Engineer: The target is a calcineurin-like phosphoesterase domain-containing protein from an unclassified Paenibacillus, and the binder is an antibody Fv.

Target: MSSLFALLYEDDEFVYTHAGLNPHEPLHQQNRSILWMSESDFYSIPRSILQRLTDNKPIVHGHTPVERIYFDGVRLNCDMGSNTYSIKEERGLGLVNVRELTYIVYKTALKKMETRNVNRM

Starting design: VH: EVHLVESGGALVKPGGSLKLSCAASGFTLSYYATSWVRQTPDKRLEWVATIGRGGSTTYYPDSVKGQFTISRDNAKNTLYLQMSSLKSEDTAMYYCSILNGFYIAYWGQGTSVTVSS VL: DVLMTQTPLSLPVSLGDQASISCKSSQSLEKYYGYILIEWYLQKPGQSPKLLVYKVSDRASGVPDRFSGSGSGTDFTLKISRVEAEDLGTYYCFQSQYDTPAFGGGTKLEIK

Computed backbone of the complex, before any changes:
């Protein structure tokens, strides 16, 4: 193996990345700059461009924490930000079912589990 | 060494059908989106189809939409262009191509299609 | 659809001349992630087209630095600082930025 890990992962249905993708390079030629792409830069890329890049596979990413997981038809942000929010009761750990577009949130301070649907944008 | 070899070009009558093939070797075709581009006798280039790397997305200009169908068989490293209802304006040299991201990075040798009564 | 208009159609030169080929898009092209996707191809007689320039100004591997691309908005240019015999042929611009990419009409670079 020439590499111990990949910048992104792909299964039959999804592309998984930390923050984003460079729209000008094929998936197999992405470089480390995609690890630090801002959410505003990633979401400024037209959805059609990303669909061409991934052959219509949705992209699962994180990096920028969200209170609720959302999906815009192309991008699914799964970063719940377990230690990011100032309000202790909003801190949670999420387990996402990317195929059903559902997730379970464990609110750590409240010790409570919730099942949610992914917000569609 | 990268090779793209088109085949299946022929002389056909108006209204006929033809299927072009493009055999790829020397690289992993399934990493790349691909296109067909034609060159008419006046030397103009016209993009006619694009297919995503897994075959899930296809794109056509209005001039050939519903007339041409691009497809691929990644297990055989082969690209196809099915053409139907051929007209004299479809007379051209047809190139298959490999996209690097969105731009054409490599062109095949071409296969000639002539539509004439 | 974003169309490309290329001028001149024919460009007669003497060897060693500077040459300039213009390509104009029907709509302004906006950068996506720092780049505009305009390419230039050269087709020499009897050959398939080959990539010279991509992303407006990036030279493809093996392309000499006498070739330079530039432009923004609607106006794009390919320059050849000193034309050599191997540069003769037909040049095409191409926008690859949208779902419906398009070529310019071509510019034949030929000896006066």
């Amino acid at each position: 193996m020439s590499s111990l890990f990949a910048l992104l992962y792909e299964d039959d249905e999804f592309v998984y990345t930390h923050a984003g993708l460079n729209p000008h390079e094929p998936l197999h030629q992405q470089n480390r700059s995609i690890l630090w792409m801002s959410e505003s830069d990633f979401y400024s890329i037209p959805r059609s461009i990303l669909q061409r890049l991934t052959d219509n596979k949705p992209i699962v990413h994180g990096h920028t924490p969200v209170e609720r997981i959302y999906f815009d038809g192309v991008r699914l942000n799964c970063d719940m930000g377990s230690n990011t929010y100032s309000i202790k009761e909003e801190r949670g750990l999420g387990l996402v079912n990317v195929r059903e577009l559902t997730y379970i949130v464990y609110k750590t301070a409240l010790k409570k589990m919730e099942t949610r649907n992914v917000n569609r944008m | 060494e990268v090779h793209l070899v088109e085949s299946g070009g022929a002389l056909v009558k108006p209204g006929g059908s033809l299927k072009l093939s493009c055999a790829a070797s020397g690289f992993t075709l399934s990493y790349y989106a691909t296109s067909w581009v034609r060159q008419t006798p006046d030397k103009r280039l016209e993009w006619v189809a694009t297919i995503g790397r897994g075959g899930s997305t296809t794109y056509y200009p209005d001039s050939v939409k519903g007339q041409f169908t691009i497809s691929r068989d990644n297990a055989k490293n082969t690209l196809y262009l099915q053409m139907s209802s051929l007209k004299s304006e479809d007379t051209a040299m047809y190139y298959c191509s490999i996209l690097n991201g969105f731009y054409i990075a490599y062109w095949g040798q071409g296969t000639s299609v002539t539509v004439s009564s | 659809d974003v169309l490309m208009t290329q001028t001149p159609l024919s460009l007669p030169v003497s060897l060693g001349d500077q040459a300039s080929i213009s390509c104009k898009s029907s709509q302004s092209l906006e950068k996506y992630y720092g780049y505009i996707l305009i390419e230039w191809y050269l087709q020499k007689p009897g050959q398939s087209p080959k990539l010279l320039v991509y992303k407006v100004s990036d030279r493809a591997s093996g392309v000499p630095d006498r070739f330079s691309g530039s432009g923004s908005g609607t106006d794009f240019t390919l320059k050849i600082s000193r034309v050599e015999a191997e540069d003769l042929g037909t040049y095409y611009c191409f926008q690859s930025q949208y779902d419906t990419p398009a070529f310019g009409g071509g510019t034949k670079l030929e000896i006066k």

How does it sit?

Analyst: The structures and binding effects here all come from computation, not experiment. Numbering is sequential along each chain; antibody residues are marked heavy or light, and the rest are the target's. Heavy CDR-H2 lies along Asp55 and reaches Glu10, while CDR-H1 meets His28. Light CDR-L1 gathers around His24, and CDR-H3 and CDR-L3 converge on Arg52.

Engineer: What about tryptophan in place of light Asp99, which forms a salt bridge with Arg52?

Analyst: Predicted binding is weaker. Tryptophan only grazes Arg52, and its neutral ring probably cannot make up for the lost charge pairing.

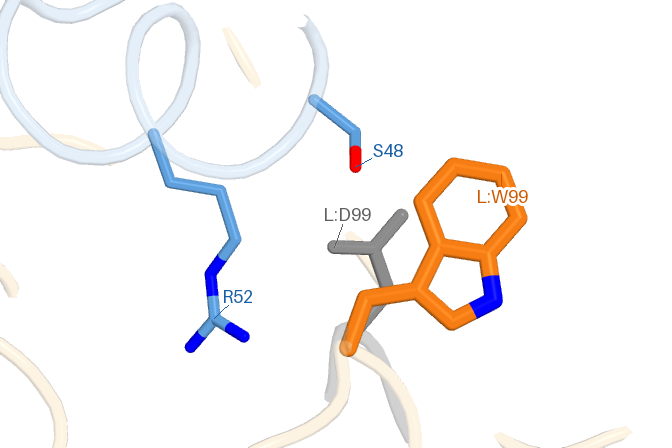
Light Asp99 to tryptophan near Ser48 and Arg52, with the old side chain gray, the new one orange and the target blue. Dashes in these pictures mark polar contacts in a single prediction; some don't hold up in repeat predictions, and the text doesn't count them.

Engineer: And arginine in place of heavy Asn100, which rests against Pro26 from CDR-H3?

Analyst: Predicted affinity is about the same. Arginine keeps that contact, pairs with Glu25 and hydrogen-bonds to Gln29. The cost of shedding water and ordering a long side chain may offset those gains.

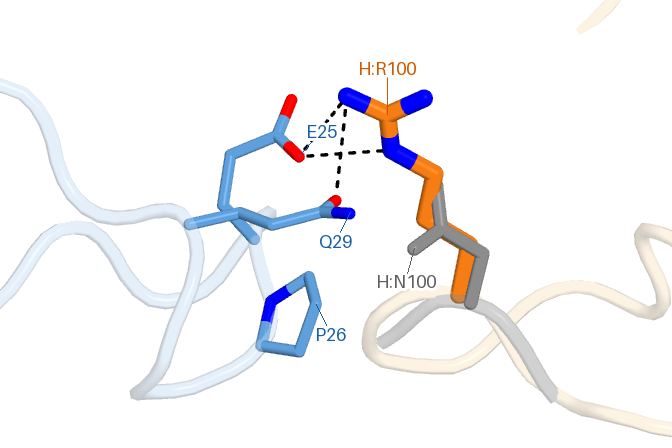
Heavy Asn100 to arginine, with Glu25, Pro26 and Gln29.

Engineer: Take glycine in place of heavy Tyr31, which lies against His28, and asparagine in place of heavy Thr57, which hydrogen-bonds to Asp55 and touches Asn56.

Analyst: The pair is predicted to impair binding. Glycine hardly reaches His28. Asparagine bonds to Asp55 and Asn56, but heavy Gly55 and Ser56 lose their backbone bonds to Asp55. Either loss could be responsible.

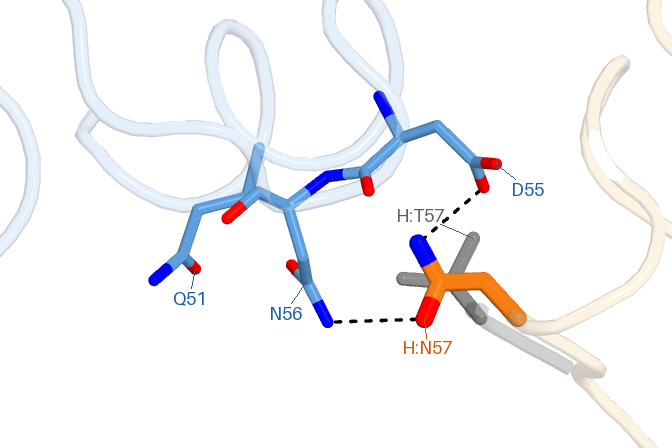
Heavy Thr57 to asparagine, with Gln51, Asp55 and Asn56.

Engineer: Suppose we put phenylalanine in place of light Tyr33 and valine in place of light Leu37? Both original residues touch His24, and the tyrosine also covers Asn22, Pro23 and Met37.

Analyst: Predicted binding hardly changes. Both positions largely let go of His24, but phenylalanine keeps the other contacts and heavy Phe102 picks up Pro23. The hydroxyl seems dispensable.

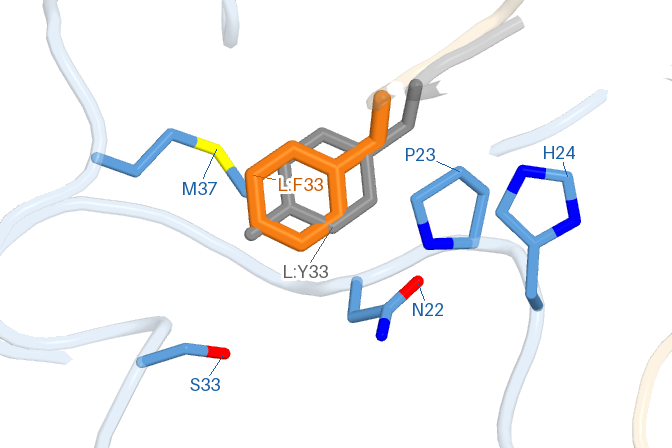
Light Tyr33 to phenylalanine, with Asn22, Pro23, His24 and Met37.

Engineer: What of arginine in place of heavy Gly101, which brushes Pro26, plus tryptophan in place of light Tyr35, which sits against His24?

Analyst: Predicted binding is much weaker, and no reliable pose emerges. Crowding is plausible, since both side chains grow, but neither edit can be singled out.

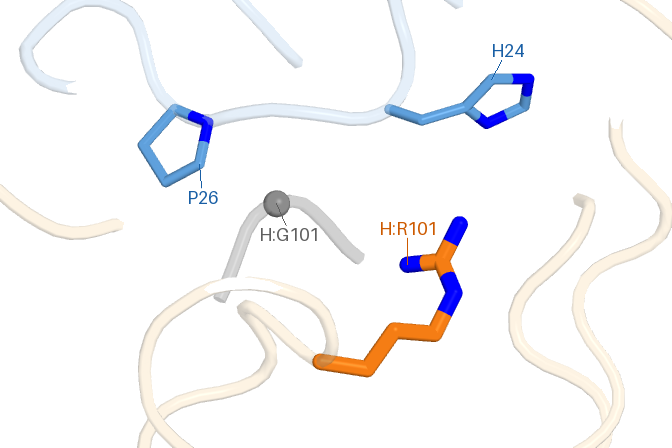
Heavy Gly101 to arginine near His24 and Pro26, with the variant laid onto the parent sequence's pose.

Engineer: Heavy Arg53 pairs with Glu10, touches Leu27 and sits near the like-charged Lys57. What does tyrosine in its place do?

Analyst: It is predicted to improve binding, and this variant becomes the parent sequence. Tyrosine hydrogen-bonds to Glu10 and the Thr54 backbone while nestling against both residues, Leu27 and Asp55. Broader packing and relief from Lys57's charge likely outweigh losing the salt bridge and a heavy Ser56 bond to Asp55.

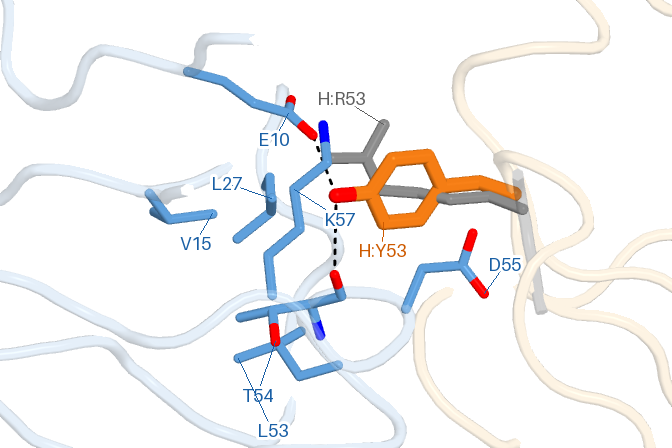
Heavy Arg53 to tyrosine, with Glu10, Leu27, Thr54, Asp55 and Lys57.

Engineer: And isoleucine in place of that heavy Tyr53, with its contacts from Glu10 to Asp55?

Analyst: Predicted affinity is far lower. Isoleucine touches only Asp55. Removing the positive charge is evidently not enough: the site seems to need reach and a polar tip.

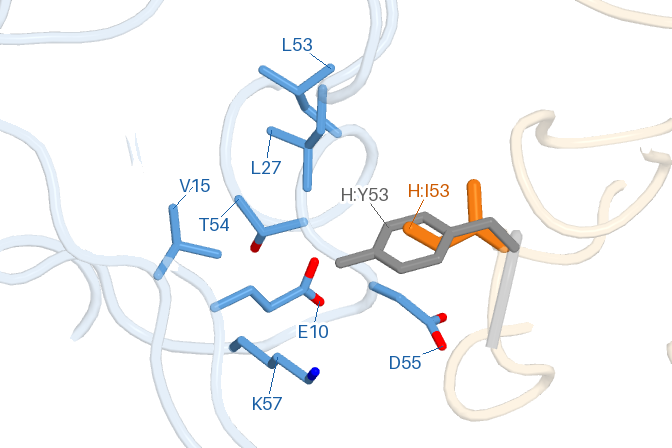
Heavy Tyr53 to isoleucine, with Glu10, Leu27, Thr54 and Asp55.

Engineer: How about lysine in place of heavy Tyr31, on His28, with valine in place of heavy Asn100, on Pro26?

Analyst: Predicted binding holds steady. Both contacts survive, and backbone bonds appear from the lysine to His28 and from light Ser96 to Arg52. Nonpolar carbon may suffice at these positions.

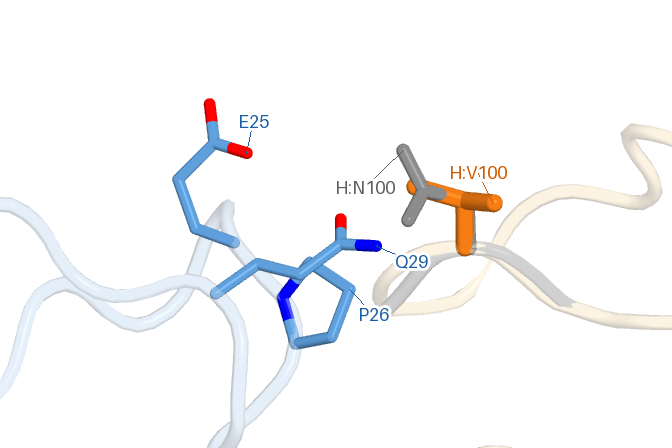
Heavy Asn100 to valine, with Glu25, Pro26 and Gln29.

Engineer: Heavy Gly54 bonds to Asp55 through its backbone. What if arginine takes its place?

Analyst: There is little predicted difference. Arginine keeps the bond and pairs with Glu10, but lies against the positive Lys57. Heavy Tyr53 loses its bond to Thr54, and heavy Thr57 its packing on Asp55, so gains and losses may cancel.

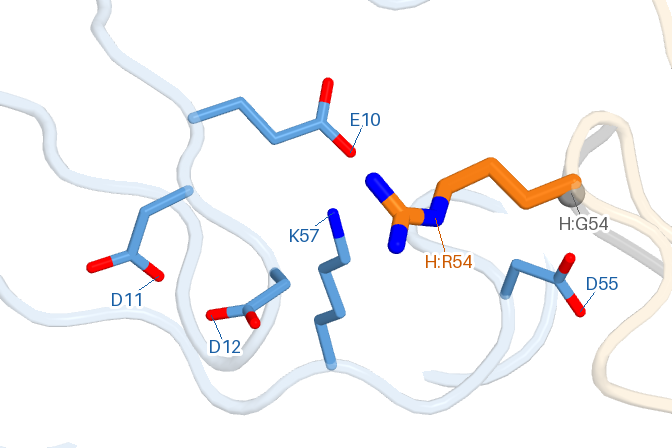
Heavy Gly54 to arginine, with Glu10, Asp55 and Lys57.

Engineer: Consider histidine in place of heavy Tyr59, which leans on Arg52, and isoleucine in place of light Leu37, beside His24.

Analyst: Predicted affinity stays roughly level. Histidine scarcely meets Arg52, while isoleucine holds His24. New contacts from heavy Ser56 to Asp55 and light Ser96 to Arg52 may compensate.

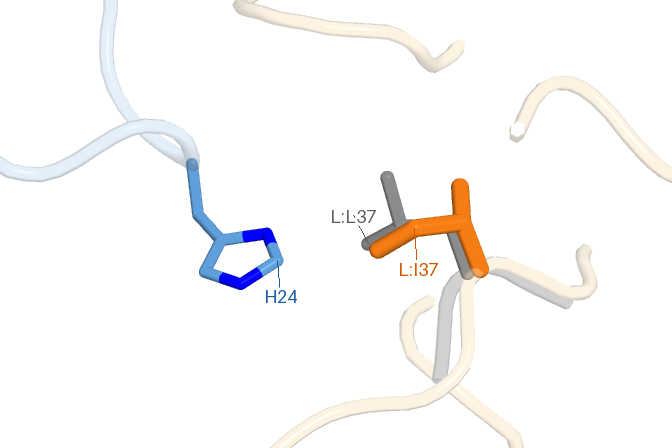
Light Leu37 to isoleucine, with His24.

Engineer: And serine in place of heavy Thr57, which bonds to Asp55 and touches Asn56?

Analyst: Predicted binding is essentially unchanged. Serine makes the same contacts, suggesting that threonine's methyl adds little.

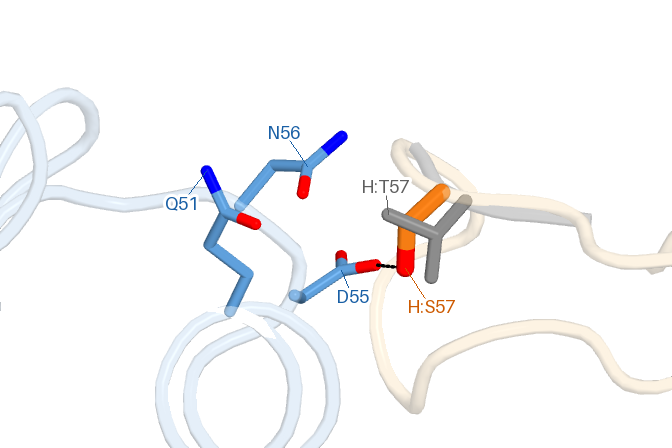
Heavy Thr57 to serine, with Gln51, Asp55 and Asn56.

Engineer: Heavy Gly55 and Ser56 both make backbone bonds to Asp55. What about histidine in place of each?

Analyst: That is predicted to impair binding severely, leaving no dependable pose. Bulky rings may distort this turn, or it may need glycine's flexibility; the variant cannot distinguish these.

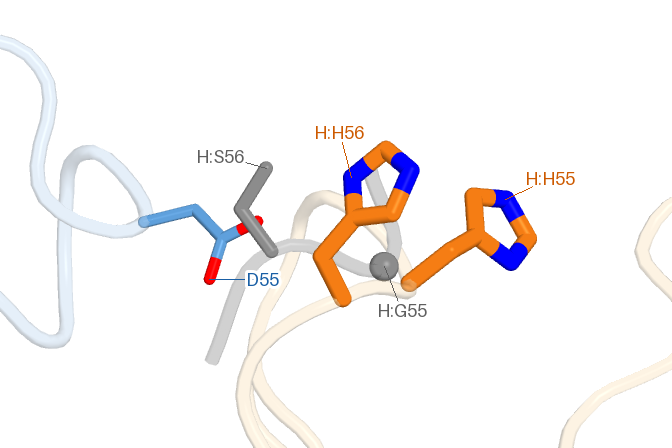
Heavy Gly55 and Ser56 to histidines, with Asp55.

Engineer: What happens with arginine in place of heavy Tyr53, which spans Glu10, Leu27, Thr54 and Asp55, plus isoleucine in place of heavy Gly54, which bonds to Asp55?

Analyst: Predicted affinity is lower. Arginine pairs with Glu10 and bonds to Thr54 and Asp55, but lacks the ring's packing. Isoleucine keeps the backbone bond and touches Asp55 and Lys57, while light Gln97 loses its bond to Arg52. The earlier comparison at heavy position 53 points to the missing tyrosine, though isoleucine may contribute.

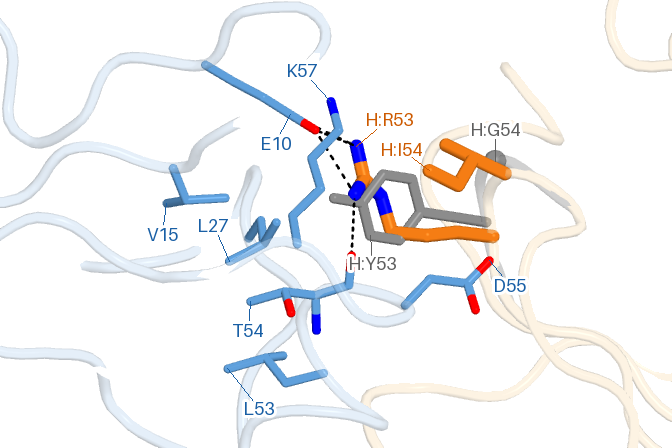
Heavy Tyr53 to arginine and Gly54 to isoleucine, with Glu10, Leu27, Thr54, Asp55 and Lys57.

Engineer: Take methionine in place of heavy Ala33, which has no lasting target contact, and tyrosine in place of light Gln97, whose backbone bonds to Arg52.

Analyst: Predicted binding is stronger, and both edits join the parent sequence. Methionine reaches Arg52; tyrosine keeps the backbone bond and lies against Pro46. Light Tyr32 gains Ile45, light Tyr33 gains Asp41 and light Ser96 bonds to Arg52, although light Lys55 loses its salt bridge with Glu25. Fuller packing is the likely reason, but the credit cannot be divided.

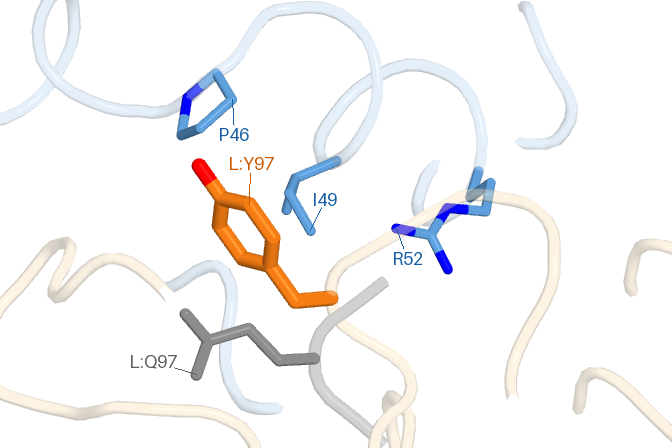
Light Gln97 to tyrosine, with Pro46, Ile49 and Arg52.

Engineer: Heavy Asn100 now touches Pro26 and bonds to Gln29. What about glutamate in its place?

Analyst: This edit is predicted to impair binding. Glutamate makes only glancing contact with either. Since arginine and valine were tolerated earlier, repulsion from nearby Glu25 is a reasonable inference.

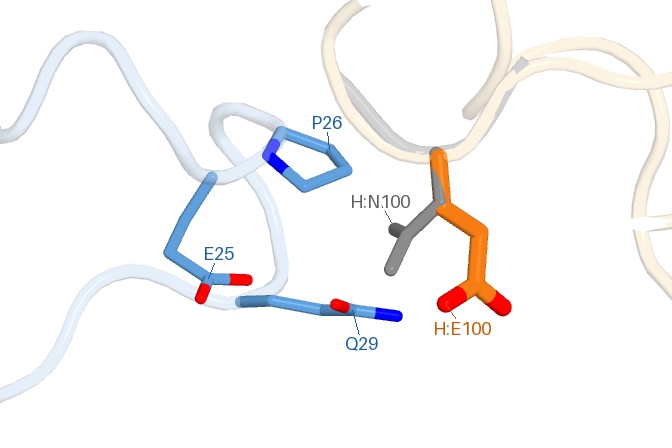
Heavy Asn100 to glutamate, with Glu25, Pro26 and Gln29.

Engineer: In this parent sequence, how does arginine fare in place of heavy Gly54, with its backbone bond to Asp55?

Analyst: Predicted affinity again barely moves. Arginine bonds to the backbones of Asp12 and Asp55, but still neighbors Lys57 and costs the same heavy Tyr53 and Thr57 contacts, apparently another even trade.

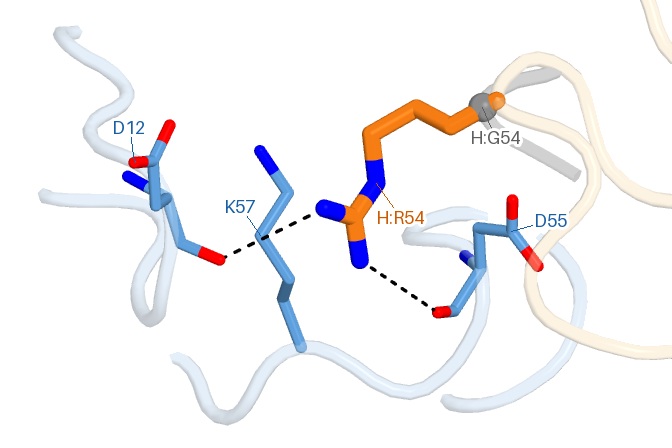
Heavy Gly54 to arginine, with Asp12, Asp55 and Lys57.

Engineer: And serine in place of heavy Thr57, on Asp55 and Asn56, with tyrosine in place of light Leu37, on His24?

Analyst: Predicted binding is weaker. Serine preserves its contacts, tyrosine bonds to His24 and light Tyr97 gains Ile49. However, heavy Phe102 loses Leu53, light Tyr32 loses Ile49 and light Tyr33 loses Asp41. Serine alone was neutral in an earlier parent sequence, so the larger ring may be displacing its neighbors.

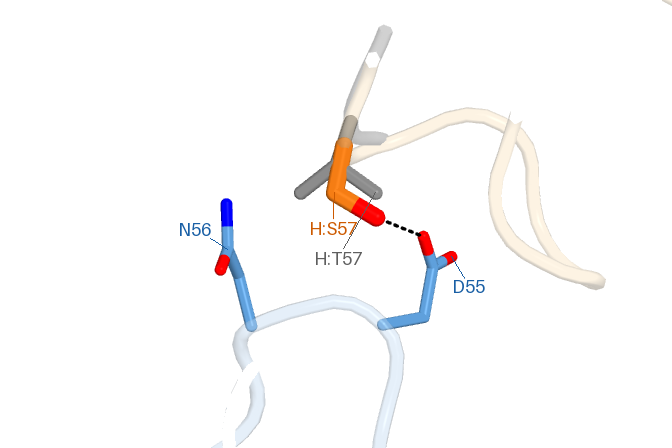
Heavy Thr57 to serine, with Asp55 and Asn56.

Engineer: Which design comes out best overall?

Analyst: The one carrying heavy Met33, heavy Tyr53 and light Tyr97. Its predicted binding is much stronger than the starting design's, with moderate confidence in the modelled interface.

Final design: VH: EVHLVESGGALVKPGGSLKLSCAASGFTLSYYMTSWVRQTPDKRLEWVATIGYGGSTTYYPDSVKGQFTISRDNAKNTLYLQMSSLKSEDTAMYYCSILNGFYIAYWGQGTSVTVSS VL: DVLMTQTPLSLPVSLGDQASISCKSSQSLEKYYGYILIEWYLQKPGQSPKLLVYKVSDRASGVPDRFSGSGSGTDFTLKISRVEAEDLGTYYCFQSYYDTPAFGGGTKLEIK

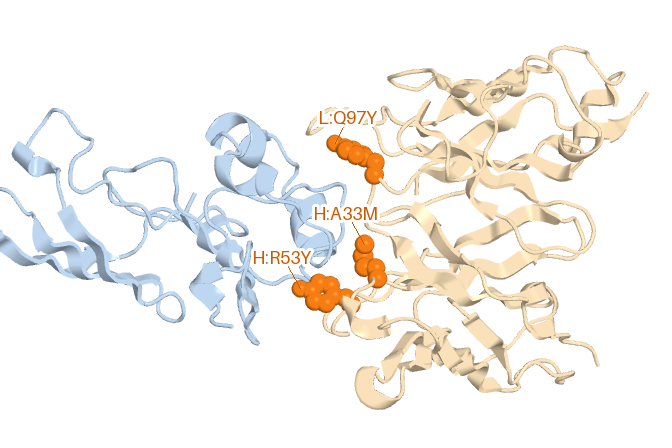
The whole final complex, with the target pale blue, the binder pale orange and side chains that differ from the start as orange spheres.

Engineer: So what does this target want from a binder?

Analyst: The predictions favor tyrosine at heavy 53, combining packing with hydrogen bonds between Glu10 and Thr54. Along Asp55, they favor small residues at heavy 55 and 56 and threonine or serine at heavy 57. Around Arg52 and Pro46, they favor aspartate at light 99, with heavy Met33 and light Tyr97 together. The CDR-L1 aromatics and heavy Phe102 cover the patch from Pro23 to Leu53, and light 37 seems best kept aliphatic.

They argue against a short hydrophobe at heavy 53, an acid at heavy 100, and enlarging heavy 55 with 56, or heavy 101 with light 35. Extra arginine contacts alone bring no predicted gain.